Designing an antibody Fv against ferrous iron transport protein A

The starting design is an antibody Fv, a pair of heavy and light variable domains, set against ferrous iron transport protein A from the TACK group of archaea. All structures and binding outcomes here are computed, and none is measured. Residues are numbered sequentially along each chain shown, without an antibody numbering scheme.

Target sequence: MNNSDENKKRVSLTELRAGESGTVVAIIPSHGRGRGCGHARRIMEMGITPGTRITVIGSAPFHGPIEVLVRGSRIVVGRGIAERIIVEVYRSNGKDD

Starting design: VH: QVQLVQSGAEVKKPGSSVKVSCKASGGNLLYYLISWVRQAPGQGLEWMGWIAPVLEKTNYAQKFQGRVIITADESSNTAYMELNSLKSEDTAVYYCAKGDFGSLSSSDYDTDDALDIWGQGTMVTVSS VL: DIVLTQTPLSLPVSLGDQASISCRSSQSLLHSNGNTYLHWYLQKPGQSPKLLIYKVSNRESGVPDRFSGSGSGTDFTLKISRVEAEDLGVYFCSQNVKNNRFTFGAGTKLELK

Co-folded model of the target and the binder:
């Protein structure tokens, strides 16, 4: 229904604030011109798979790595990898485009 | 090898609607930015809008805002463009084309790349 | 909207000639990420557009090295060092620097004299 979906957003993991949680919905392959994606395999080997709940603990300054909680474990994820992890979060509709 | 295959030609009356499909094969539509571009006979290319299915997000050219609806069906790996309230000037070939994501920050929903794969085009003729 | 102006609109050539096509933008196509979002397409009669050059100077896979792109900011050029029959058609420049909102030049028809 439209009302329940107004607060649901799909965003890159890098857009989550510290303490914010989301459910992984997709892992976008590396920049594609028909090439494979080492990022997706590496991400899934860390236990980050579609359907998995993920929480941002914090991030290093200067766009550094992001620390996340996944399946009870703390994992440090580089921003290049984190950017490709798409999560579904519930937020107000303050972001417009 | 990714391919985009579009639905067949259509002849429509003024005031009606058309819905053109664009099925991806050899790749997953979820991960693409799908644009729709049209070309009237003897004319140039005119961008209509895009959909980013993974983000559940669309962006429409101002000229088509309110008349165009772009959607995607992940289960069938197919994007759709619906154009309503058709007029004779809507007679054109309609293309779908894909780009890949570069930056995914909310302020930069840009591809780093151009539209690298195009569908074969769908002729839509609007006549009385 | 960002306007792209191509010159010339028609470019008659003989096979083996050099060809040069200009694209001028109403605004800079340089993005804050350091990339310049100017691309070139070829549309042969009865076919879909085909990507030739992306981000000013990068040839798409399978595009012969007789095609080269150059430029910066607002002024861009596509060059063909030795025109072949398969190069005939309409060339479009395009940009998507802001929010992936594409615009296209009006096209340059490369045709035999």
């Amino acid at each position: 229904m439209n009302n329940s979906d107004e607060n649901k957003k799909r965003v890159s993991l890098t857009e989550l604030r510290a303490g914010e949680s989301g459910t992984v919905v997709a892992i976008i392959p590396s920049h594609g011109r028909g090439r494979g994606c080492g990022h997706a395999r590496r991400i899934m080997e860390m236990g980050i798979t579609p359907g998995t709940r993920i929480t941002v603990i914090g991030s290093a300054p200067f766009h550094g790595p992001i620390e996340v909680l996944v399946r009870g474990s703390r994992i440090v994820v580089g921003r290049g990898i984190a950017e490709r992890i798409i999560v579904e979060v519930y937020r107000s509709n303050g972001k417009d485009d | 090898q990714v391919q985009l295959v579009q639905s067949g030609a259509e002849v429509k009356k003024p005031g009606s609607s058309v819905k053109v499909s664009c099925k991806a094969s050899g790749g997953n539509l979820l991960y693409y930015l799908i644009s729709w571009v049209r070309q009237a006979p003897g004319q140039g290319l005119e961008w209509m809008g895009w959909i980013a299915p993974v983000l559940e997000k669309t962006n429409y050219a101002q000229k088509f805002q309110g008349r165009v609806i772009i959607t995607a069906d992940e289960s069938s790996n197919t994007a759709y463009m619906e154009l309503n309230s058709l007029k004779s000037e809507d007679t054109a070939v309609y293309y779908c084309a894909k780009g890949d994501f570069g930056s995914l920050s909310s302020s930069d929903y840009d591809t780093d790349d151009a539209l690298d794969i195009w569908g074969q085009g769908t002729m839509v003729t609007v006549s009385s | 909207d960002i306007v792209l102006t191509q010159t010339p609109l028609s470019l008659p050539v003989s096979l083996g000639d050099q060809a040069s096509i200009s694209c001028r933008s109403s605004q800079s196509l340089l993005h804050s990420n350091g990339n310049t979002y100017l691309h070139w397409y070829l549309q042969k009669p009865g076919q879909s557009p085909k990507l030739l050059i992306y981000k000013v100077s990068n040839r798409e896979s399978g595009v012969p090295d007789r095609f080269s792109g150059s430029g910066s900011g607002t002024d861009f050029t596509l060059k063909i060092s030795r025109v072949e029959a398969e190069d005939l058609g309409v060339y479009f420049c395009s940009q998507n620097v802001k929010n992936n909102r594409f615009t296209f030049g009006a096209g340059t028809k490369l045709e035999l004299k």

The heavy chain makes most of the contacts. Heavy Tyr31, Val54, Leu55 and Leu104 cover a nonpolar patch formed by target Ile28, Pro29 and Ile86. The backbone of the third heavy loop, CDR-H3, hydrogen-bonds to target Glu83 and Arg84, both in a helix. Heavy Glu56 and Glu74 form salt bridges with target Arg10, while heavy Asp113, heavy Asp116 and light Glu60 do the same with target Arg33. Each mutant is made from, and compared with, the best design so far, called the current lead.

Mutant 1. The replacement is light Asn100Ser, in CDR-L3, where the asparagine has no lasting contact with the target. The predicted verdict is an improved binder, and it becomes the current lead. Serine makes no steady contact either. Elsewhere, heavy Asp116 now packs against target Arg33, and heavy Leu104 loses target Ile28. Any benefit is probably indirect.

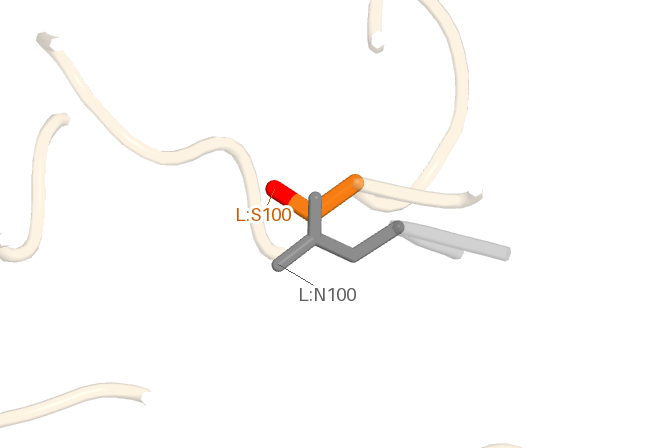
Light Asn100Ser has no target residue near enough to draw; in all close-ups the old side chain is gray, the new one orange and the target's residues blue. These views use one predicted model apiece and draw its polar contacts as dashes; the discussion ignores those that don't recur across predictions.

Mutant 2. Heavy Ala114Trp changes a CDR-H3 residue that only grazes target Arg33. This mutant is predicted to bind far worse than the current lead. It finds no reliable pose, so its contacts cannot be read. The large indole ring may simply not fit where a methyl group sat.

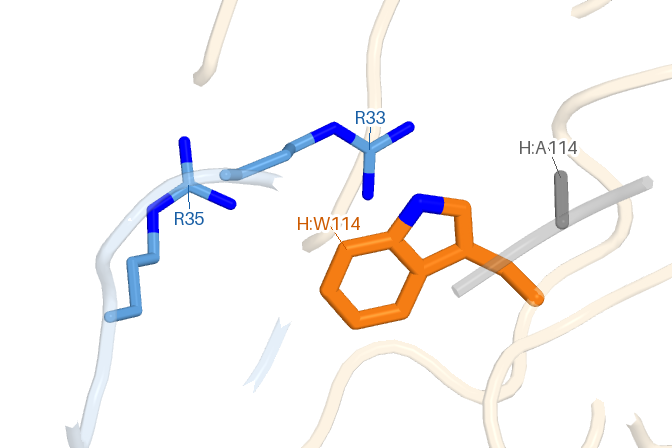
Heavy Ala114Trp is shown with target Arg33 and Arg35.

Mutant 3. Heavy Phe101Arg and Ser103Gly come together in CDR-H3. The backbone of Phe101 hydrogen-bonds to target Arg84, and Ser103 brushes target Glu83. Predicted binding is greatly impaired, and the complex cannot be modelled with confidence. Arginine may be repelled by target Arg84, and glycine may loosen the loop, but the two effects cannot be separated.

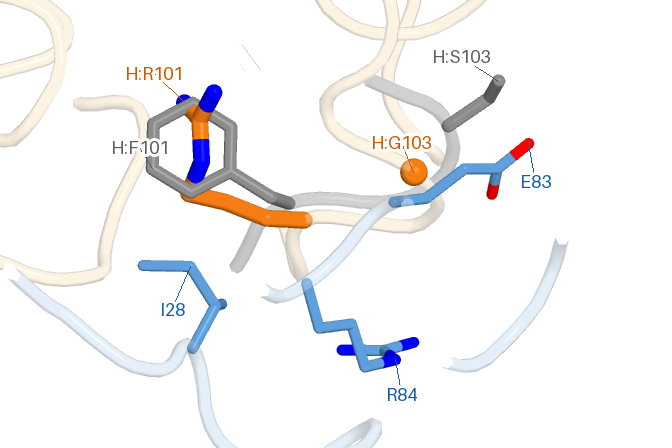
Heavy Phe101Arg and Ser103Gly are shown with target Ile28, Glu83 and Arg84.

Mutant 4. Heavy Leu55Ile is paired with heavy Asp113Tyr. Leu55, in CDR-H2, rests on target Ile86, and Asp113, in CDR-H3, forms a salt bridge with target Arg33. The computed verdict is an impaired binder. Isoleucine still reaches Ile86, but tyrosine gives up the salt bridge and only skims target His31. Heavy Gly102 also loses its backbone hydrogen bond to target Arg84. The missing charge is a plausible cause, though neither replacement is tested alone.

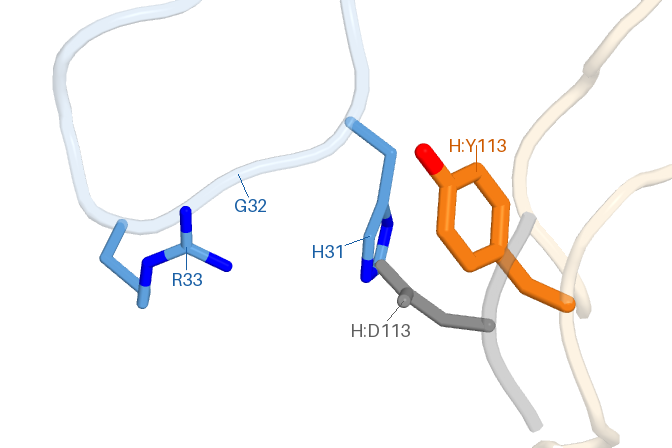
Heavy Asp113Tyr is shown with target His31, Gly32 and Arg33.

Mutant 5. Heavy Leu55Asp puts a carboxylate in place of the leucine lying against target Ile86. The mutant is expected to be a worse binder than the current lead, and its pose is uncertain. A charged group pays to shed its water, and an isoleucine neighbour probably offers it nothing in return.

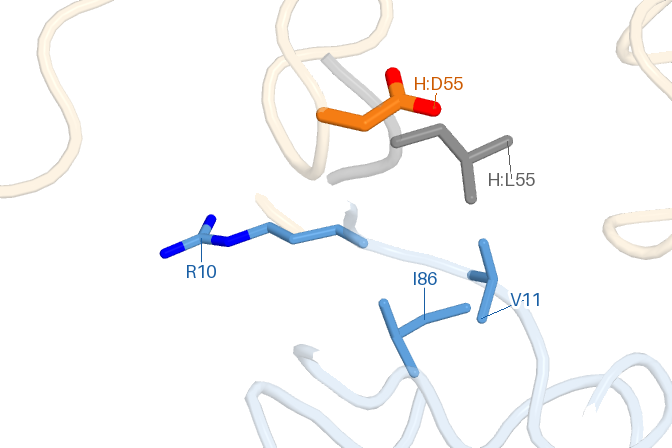
Heavy Leu55Asp is shown with target Arg10, Val11 and Ile86.

Mutant 6. The replacements are heavy Leu30Arg, in CDR-H1, and light Tyr54Met, in the framework. Leu30 lightly touches target Arg10 and Ala26, and Tyr54 lies against target Arg33. Modelled binding is severely impaired, with no dependable pose. A positive charge near Arg10 could be responsible, as could the loss of an aromatic ring beside Arg33.

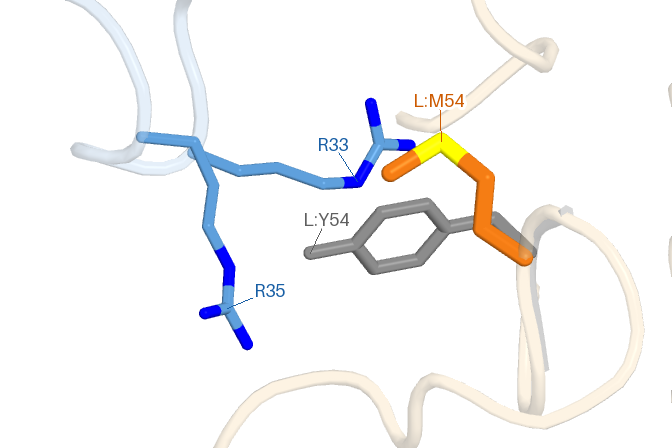
Light Tyr54Met, laid onto the earlier design's pose, is shown with target Arg33 and Arg35.

Mutant 7. Heavy Leu55Pro again changes the leucine that covers target Ile86. The prediction is a greatly impaired binder, and no convincing pose emerges. Proline is nonpolar, but it restricts the backbone and lacks an amide hydrogen, so it may distort CDR-H2.

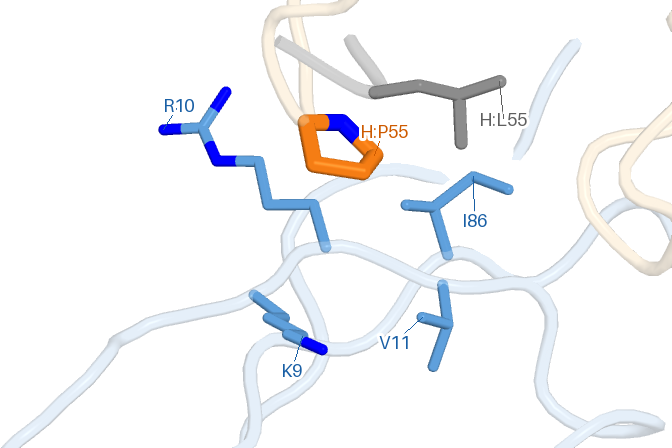
Heavy Leu55Pro, laid onto the earlier design's pose, is shown with target Lys9, Arg10, Val11 and Ile86.

Mutant 8. Heavy Pro53Ser changes a CDR-H2 proline in marginal contact with target Arg10. This mutant is predicted to bind far better than the current lead and takes its place, retaining light Asn100Ser. The backbone at Ser53 now hydrogen-bonds to Arg10. Heavy Leu104 gains packing against target Ile28 and Arg84, while heavy Asp116 stops packing against target Arg33. Removing the proline ring probably lets the loop settle where its backbone can meet Arg10.

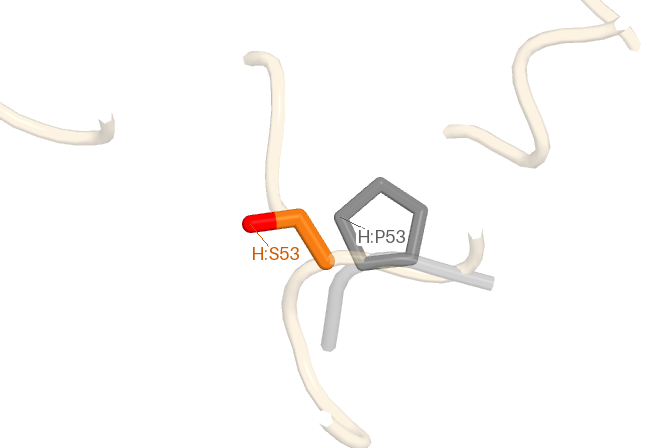
Heavy Pro53Ser is shown with no target residue near enough to draw.

Mutant 9. Heavy Gly102Asn adds a side chain to the CDR-H3 glycine whose backbone hydrogen-bonds to target Arg84. Computed binding is greatly impaired. That bond survives, but heavy Val54 loses a backbone hydrogen bond to target Arg10, and heavy Glu56 no longer sits near the like charge of target Glu88. These distant changes suggest that the added bulk, or the loss of glycine's flexibility, disturbs how the Fv is seated.

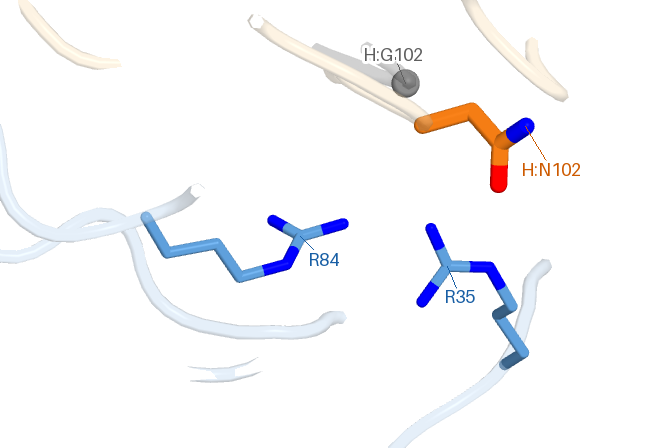
Heavy Gly102Asn is shown with target Arg35 and Arg84.

Mutant 10. Heavy Tyr31Asp accompanies heavy Gly102Ser. Tyr31, in CDR-H1, lies across target Ile28 and Pro29, and Gly102 bonds through its backbone to target Arg84. The predicted verdict is an impaired binder. Ser102 keeps the bond, while Asp31 holds Pro29 but loses Ile28. A short, charged side chain seems a poor cover for this nonpolar surface, although the serine may share the cost.

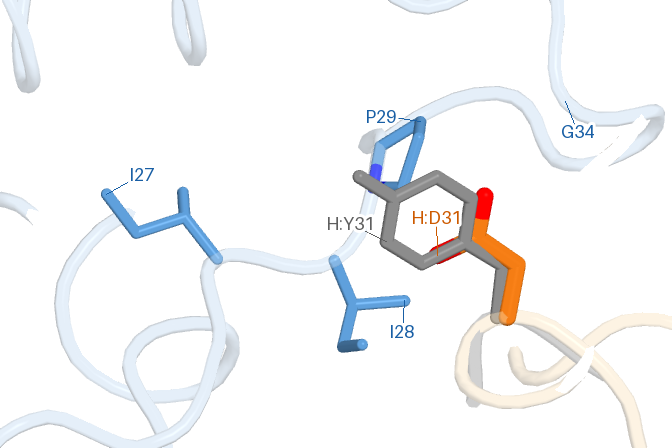
Heavy Tyr31Asp is shown with target Ile27, Ile28, Pro29 and Gly34.

Mutant 11. Heavy Leu55Val shortens the side chain that meets target Ile86. The mutant is expected to bind about as well as the current lead, which stays in place. Valine still packs against Ile86. Taken with the aspartate and proline results, this suggests that the position needs a nonpolar side chain on an ordinary backbone, with some latitude in size.

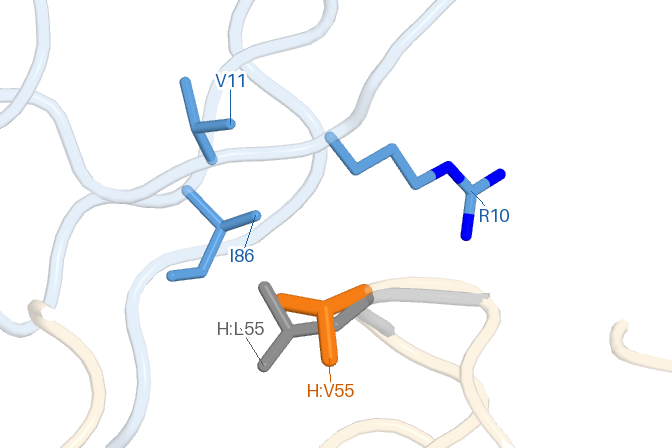
Heavy Leu55Val is shown with target Arg10, Val11 and Ile86.

Mutant 12. Heavy Asn28Ser changes a CDR-H1 residue with no persistent target contact. Predicted binding is essentially unchanged, and the replacement is not adopted here. Serine also stays clear of the target, which probably explains the tolerance. A hydrogen bond appears between heavy Asp100 and the backbone of target Gly32, without evident benefit.

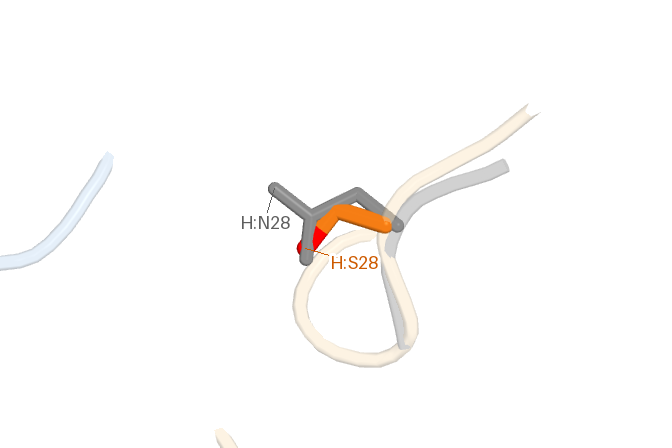
Heavy Asn28Ser is shown with no target residue near enough to draw.

Mutant 13. Heavy Gly102Ser is combined with light Phe102Trp, in CDR-L3. The glycine's backbone bonds to target Arg84, while the phenylalanine has no steady target contact. The computed verdict is a severely impaired binder, whose pose cannot be trusted. Every mutant with a side chain at heavy position 102 has lost ground, which casts suspicion on the serine, but the larger light-chain ring may also disturb packing within the Fv.

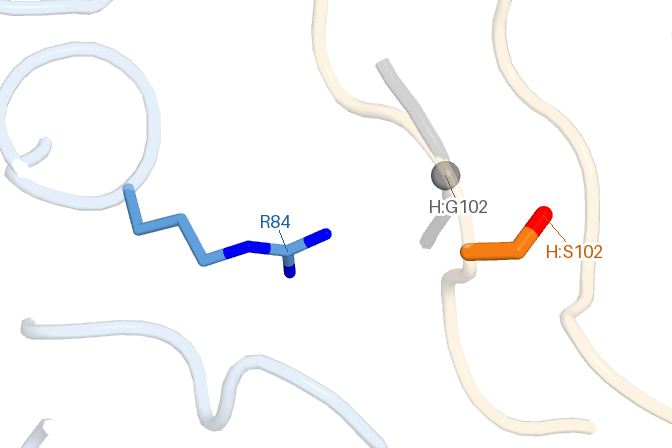
Heavy Gly102Ser is shown with target Arg84.

Mutant 14. Heavy Ser103Arg and Leu104Tyr change neighbours in CDR-H3. In the current lead, Ser103 hydrogen-bonds to target Glu83. Leu104 bonds to Glu83 through its backbone and packs against target Ile28, Glu83, Arg84 and Ile86. The mutant is predicted to bind far worse than the current lead. The pose shifts, leaving Arg103 just brushing Glu83 and Arg84, and Tyr104 only grazing Glu83. Heavy Val54 loses target Ile28, and heavy Phe101 and Ser105 lose their backbone bonds to Arg84 and Glu83, respectively, while heavy Asp112 gains packing against target His31. Together, the two larger side chains probably cannot fit this snug site.

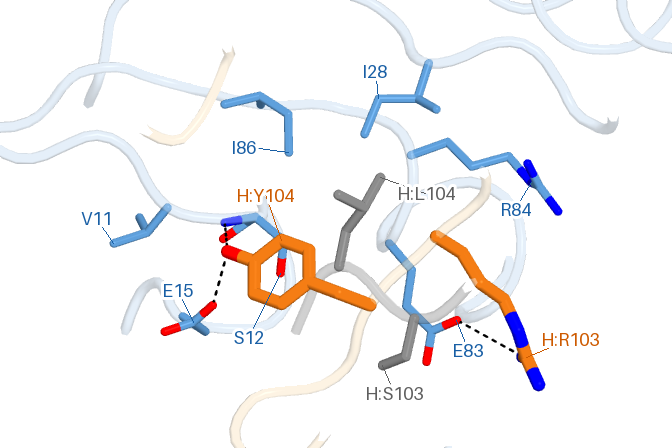
Heavy Ser103Arg and Leu104Tyr are shown with target Val11, Ser12, Glu15, Ile28, Glu83, Arg84 and Ile86.

Mutant 15. Heavy Tyr31Trp comes with heavy Val54Met. Tyr31 covers target Ile28 and Pro29. Val54, in CDR-H2, packs against target Ile28 and Ile86 and bonds through its backbone to target Arg10. Modelled binding is greatly impaired, and no reliable pose is found. Both replacements add bulk beside Ile28, so either or both may overcrowd the patch.

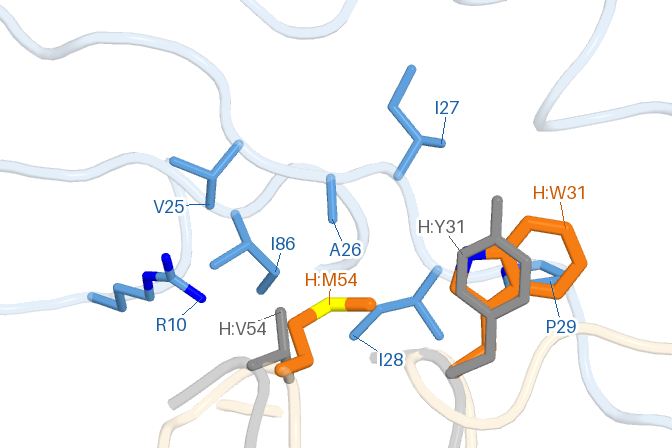
Heavy Tyr31Trp and Val54Met are shown with target Arg10, Val25, Ala26, Ile27, Ile28, Pro29 and Ile86.

Mutant 16. Heavy Tyr31Leu exchanges the ring over target Ile28 and Pro29 for an aliphatic side chain. The predicted verdict is an impaired binder. Leucine touches the same two residues, so the contacts alone do not explain the loss. A flat aromatic ring may fit against proline better, with tyrosine perhaps nearer the useful size than tryptophan.

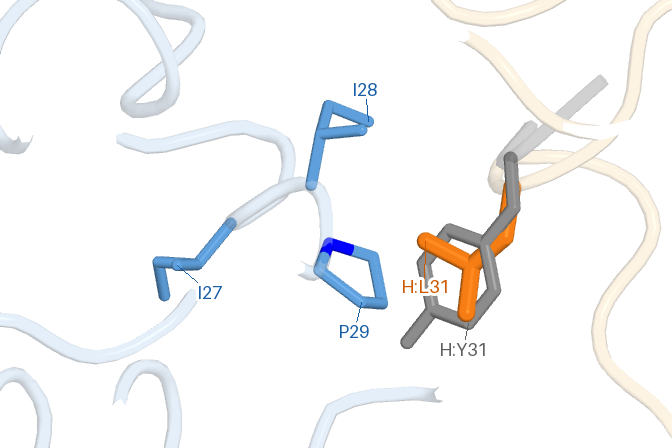
Heavy Tyr31Leu is shown with target Ile27, Ile28 and Pro29.

Mutant 17. Heavy Asp116Ser changes a CDR-H3 aspartate that, in the current lead, only skims target His31. The mutant is expected to bind far worse than the current lead. Serine makes a glancing contact with target Arg33, and heavy Leu104 loses its packing against target Arg84. Since Asp116 pairs with Arg33 in the starting design, its charge may matter more than its light contact implies, or it may help shape the loop.

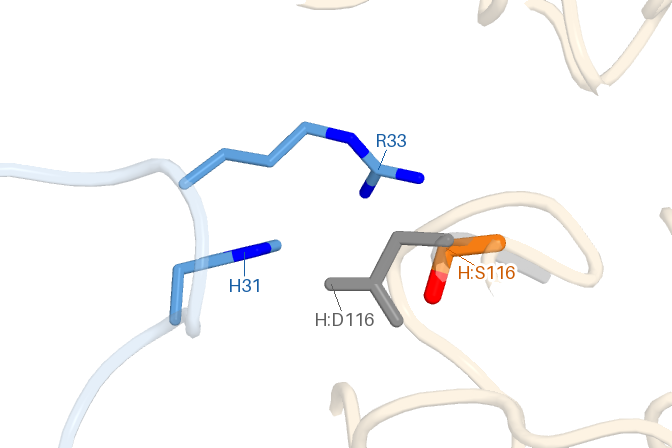
Heavy Asp116Ser is shown with target His31 and Arg33.

Mutant 18. Heavy Asn28Ser is paired with heavy Gly99Ser, at the base of CDR-H3. Neither original residue has a lasting target contact. Predicted binding is improved, and this mutant becomes the current lead. Neither serine contacts the target steadily. Because Asn28Ser alone made little difference, the gain probably depends on Gly99Ser, by itself or in combination. Serine may steady the base of the loop, though the contacts do not show this.

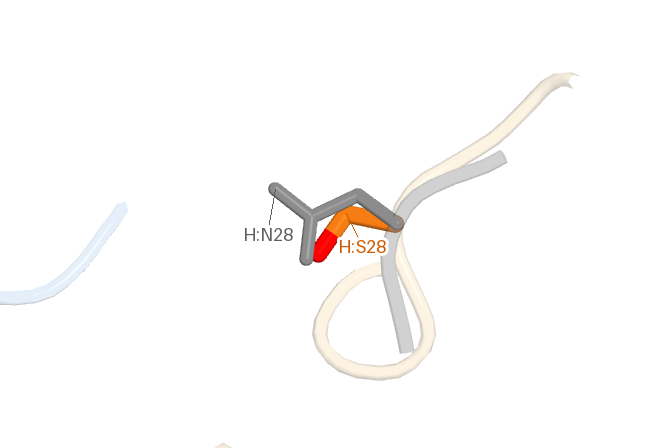
Heavy Asn28Ser is shown with no target residue near enough to draw.

The best design overall is mutant 18, which carries light Asn100Ser and heavy Asn28Ser, Pro53Ser and Gly99Ser. It is predicted to bind far better than the starting design, and its interface is modelled with confidence.

Final design: VH: QVQLVQSGAEVKKPGSSVKVSCKASGGSLLYYLISWVRQAPGQGLEWMGWIASVLEKTNYAQKFQGRVIITADESSNTAYMELNSLKSEDTAVYYCAKSDFGSLSSSDYDTDDALDIWGQGTMVTVSS VL: DIVLTQTPLSLPVSLGDQASISCRSSQSLLHSNGNTYLHWYLQKPGQSPKLLIYKVSNRESGVPDRFSGSGSGTDFTLKISRVEAEDLGVYFCSQNVKNSRFTFGAGTKLELK

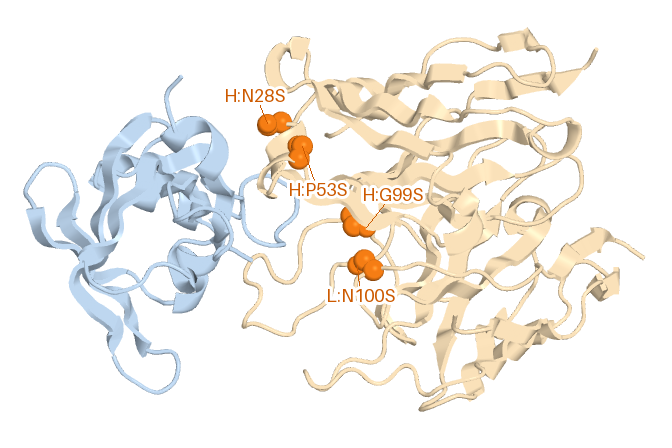
The whole final complex is shown with the target in pale blue, the binder in pale orange and the side chains that differ from the start as orange spheres.

For the target's Ile28, Pro29 and Ile86, the predictions favor a closely fitted nonpolar cover: tyrosine at heavy 31, valine at heavy 54, leucine or valine at heavy 55, and leucine at heavy 104. Around the target's basic residues they favor acids, with heavy Glu56 and Glu74 at Arg10, heavy Asp116 and light Glu60 at Arg33, and heavy Asp113 hydrogen-bonding to His31.

They also favor loops that can bring their backbones close to the target. Serine at heavy 53 appears to let CDR-H2 bond to target Arg10. In CDR-H3, heavy Phe101 and Gly102 bond to target Arg84, heavy Ser103 and Leu104 to target Glu83, and heavy Ser106 to target Glu15. Serines at light 100 and probably heavy 99 seem to help indirectly.

The predictions argue against aspartate or proline at heavy 55, proline at heavy 53, leucine at heavy 31, tryptophan at heavy 114, and the loss of heavy Gly102 or Asp116. Less certainly, since the evidence comes from paired replacements, they argue against adding arginine near the target's arginines and against enlarging the side chains that already fill the nonpolar patch.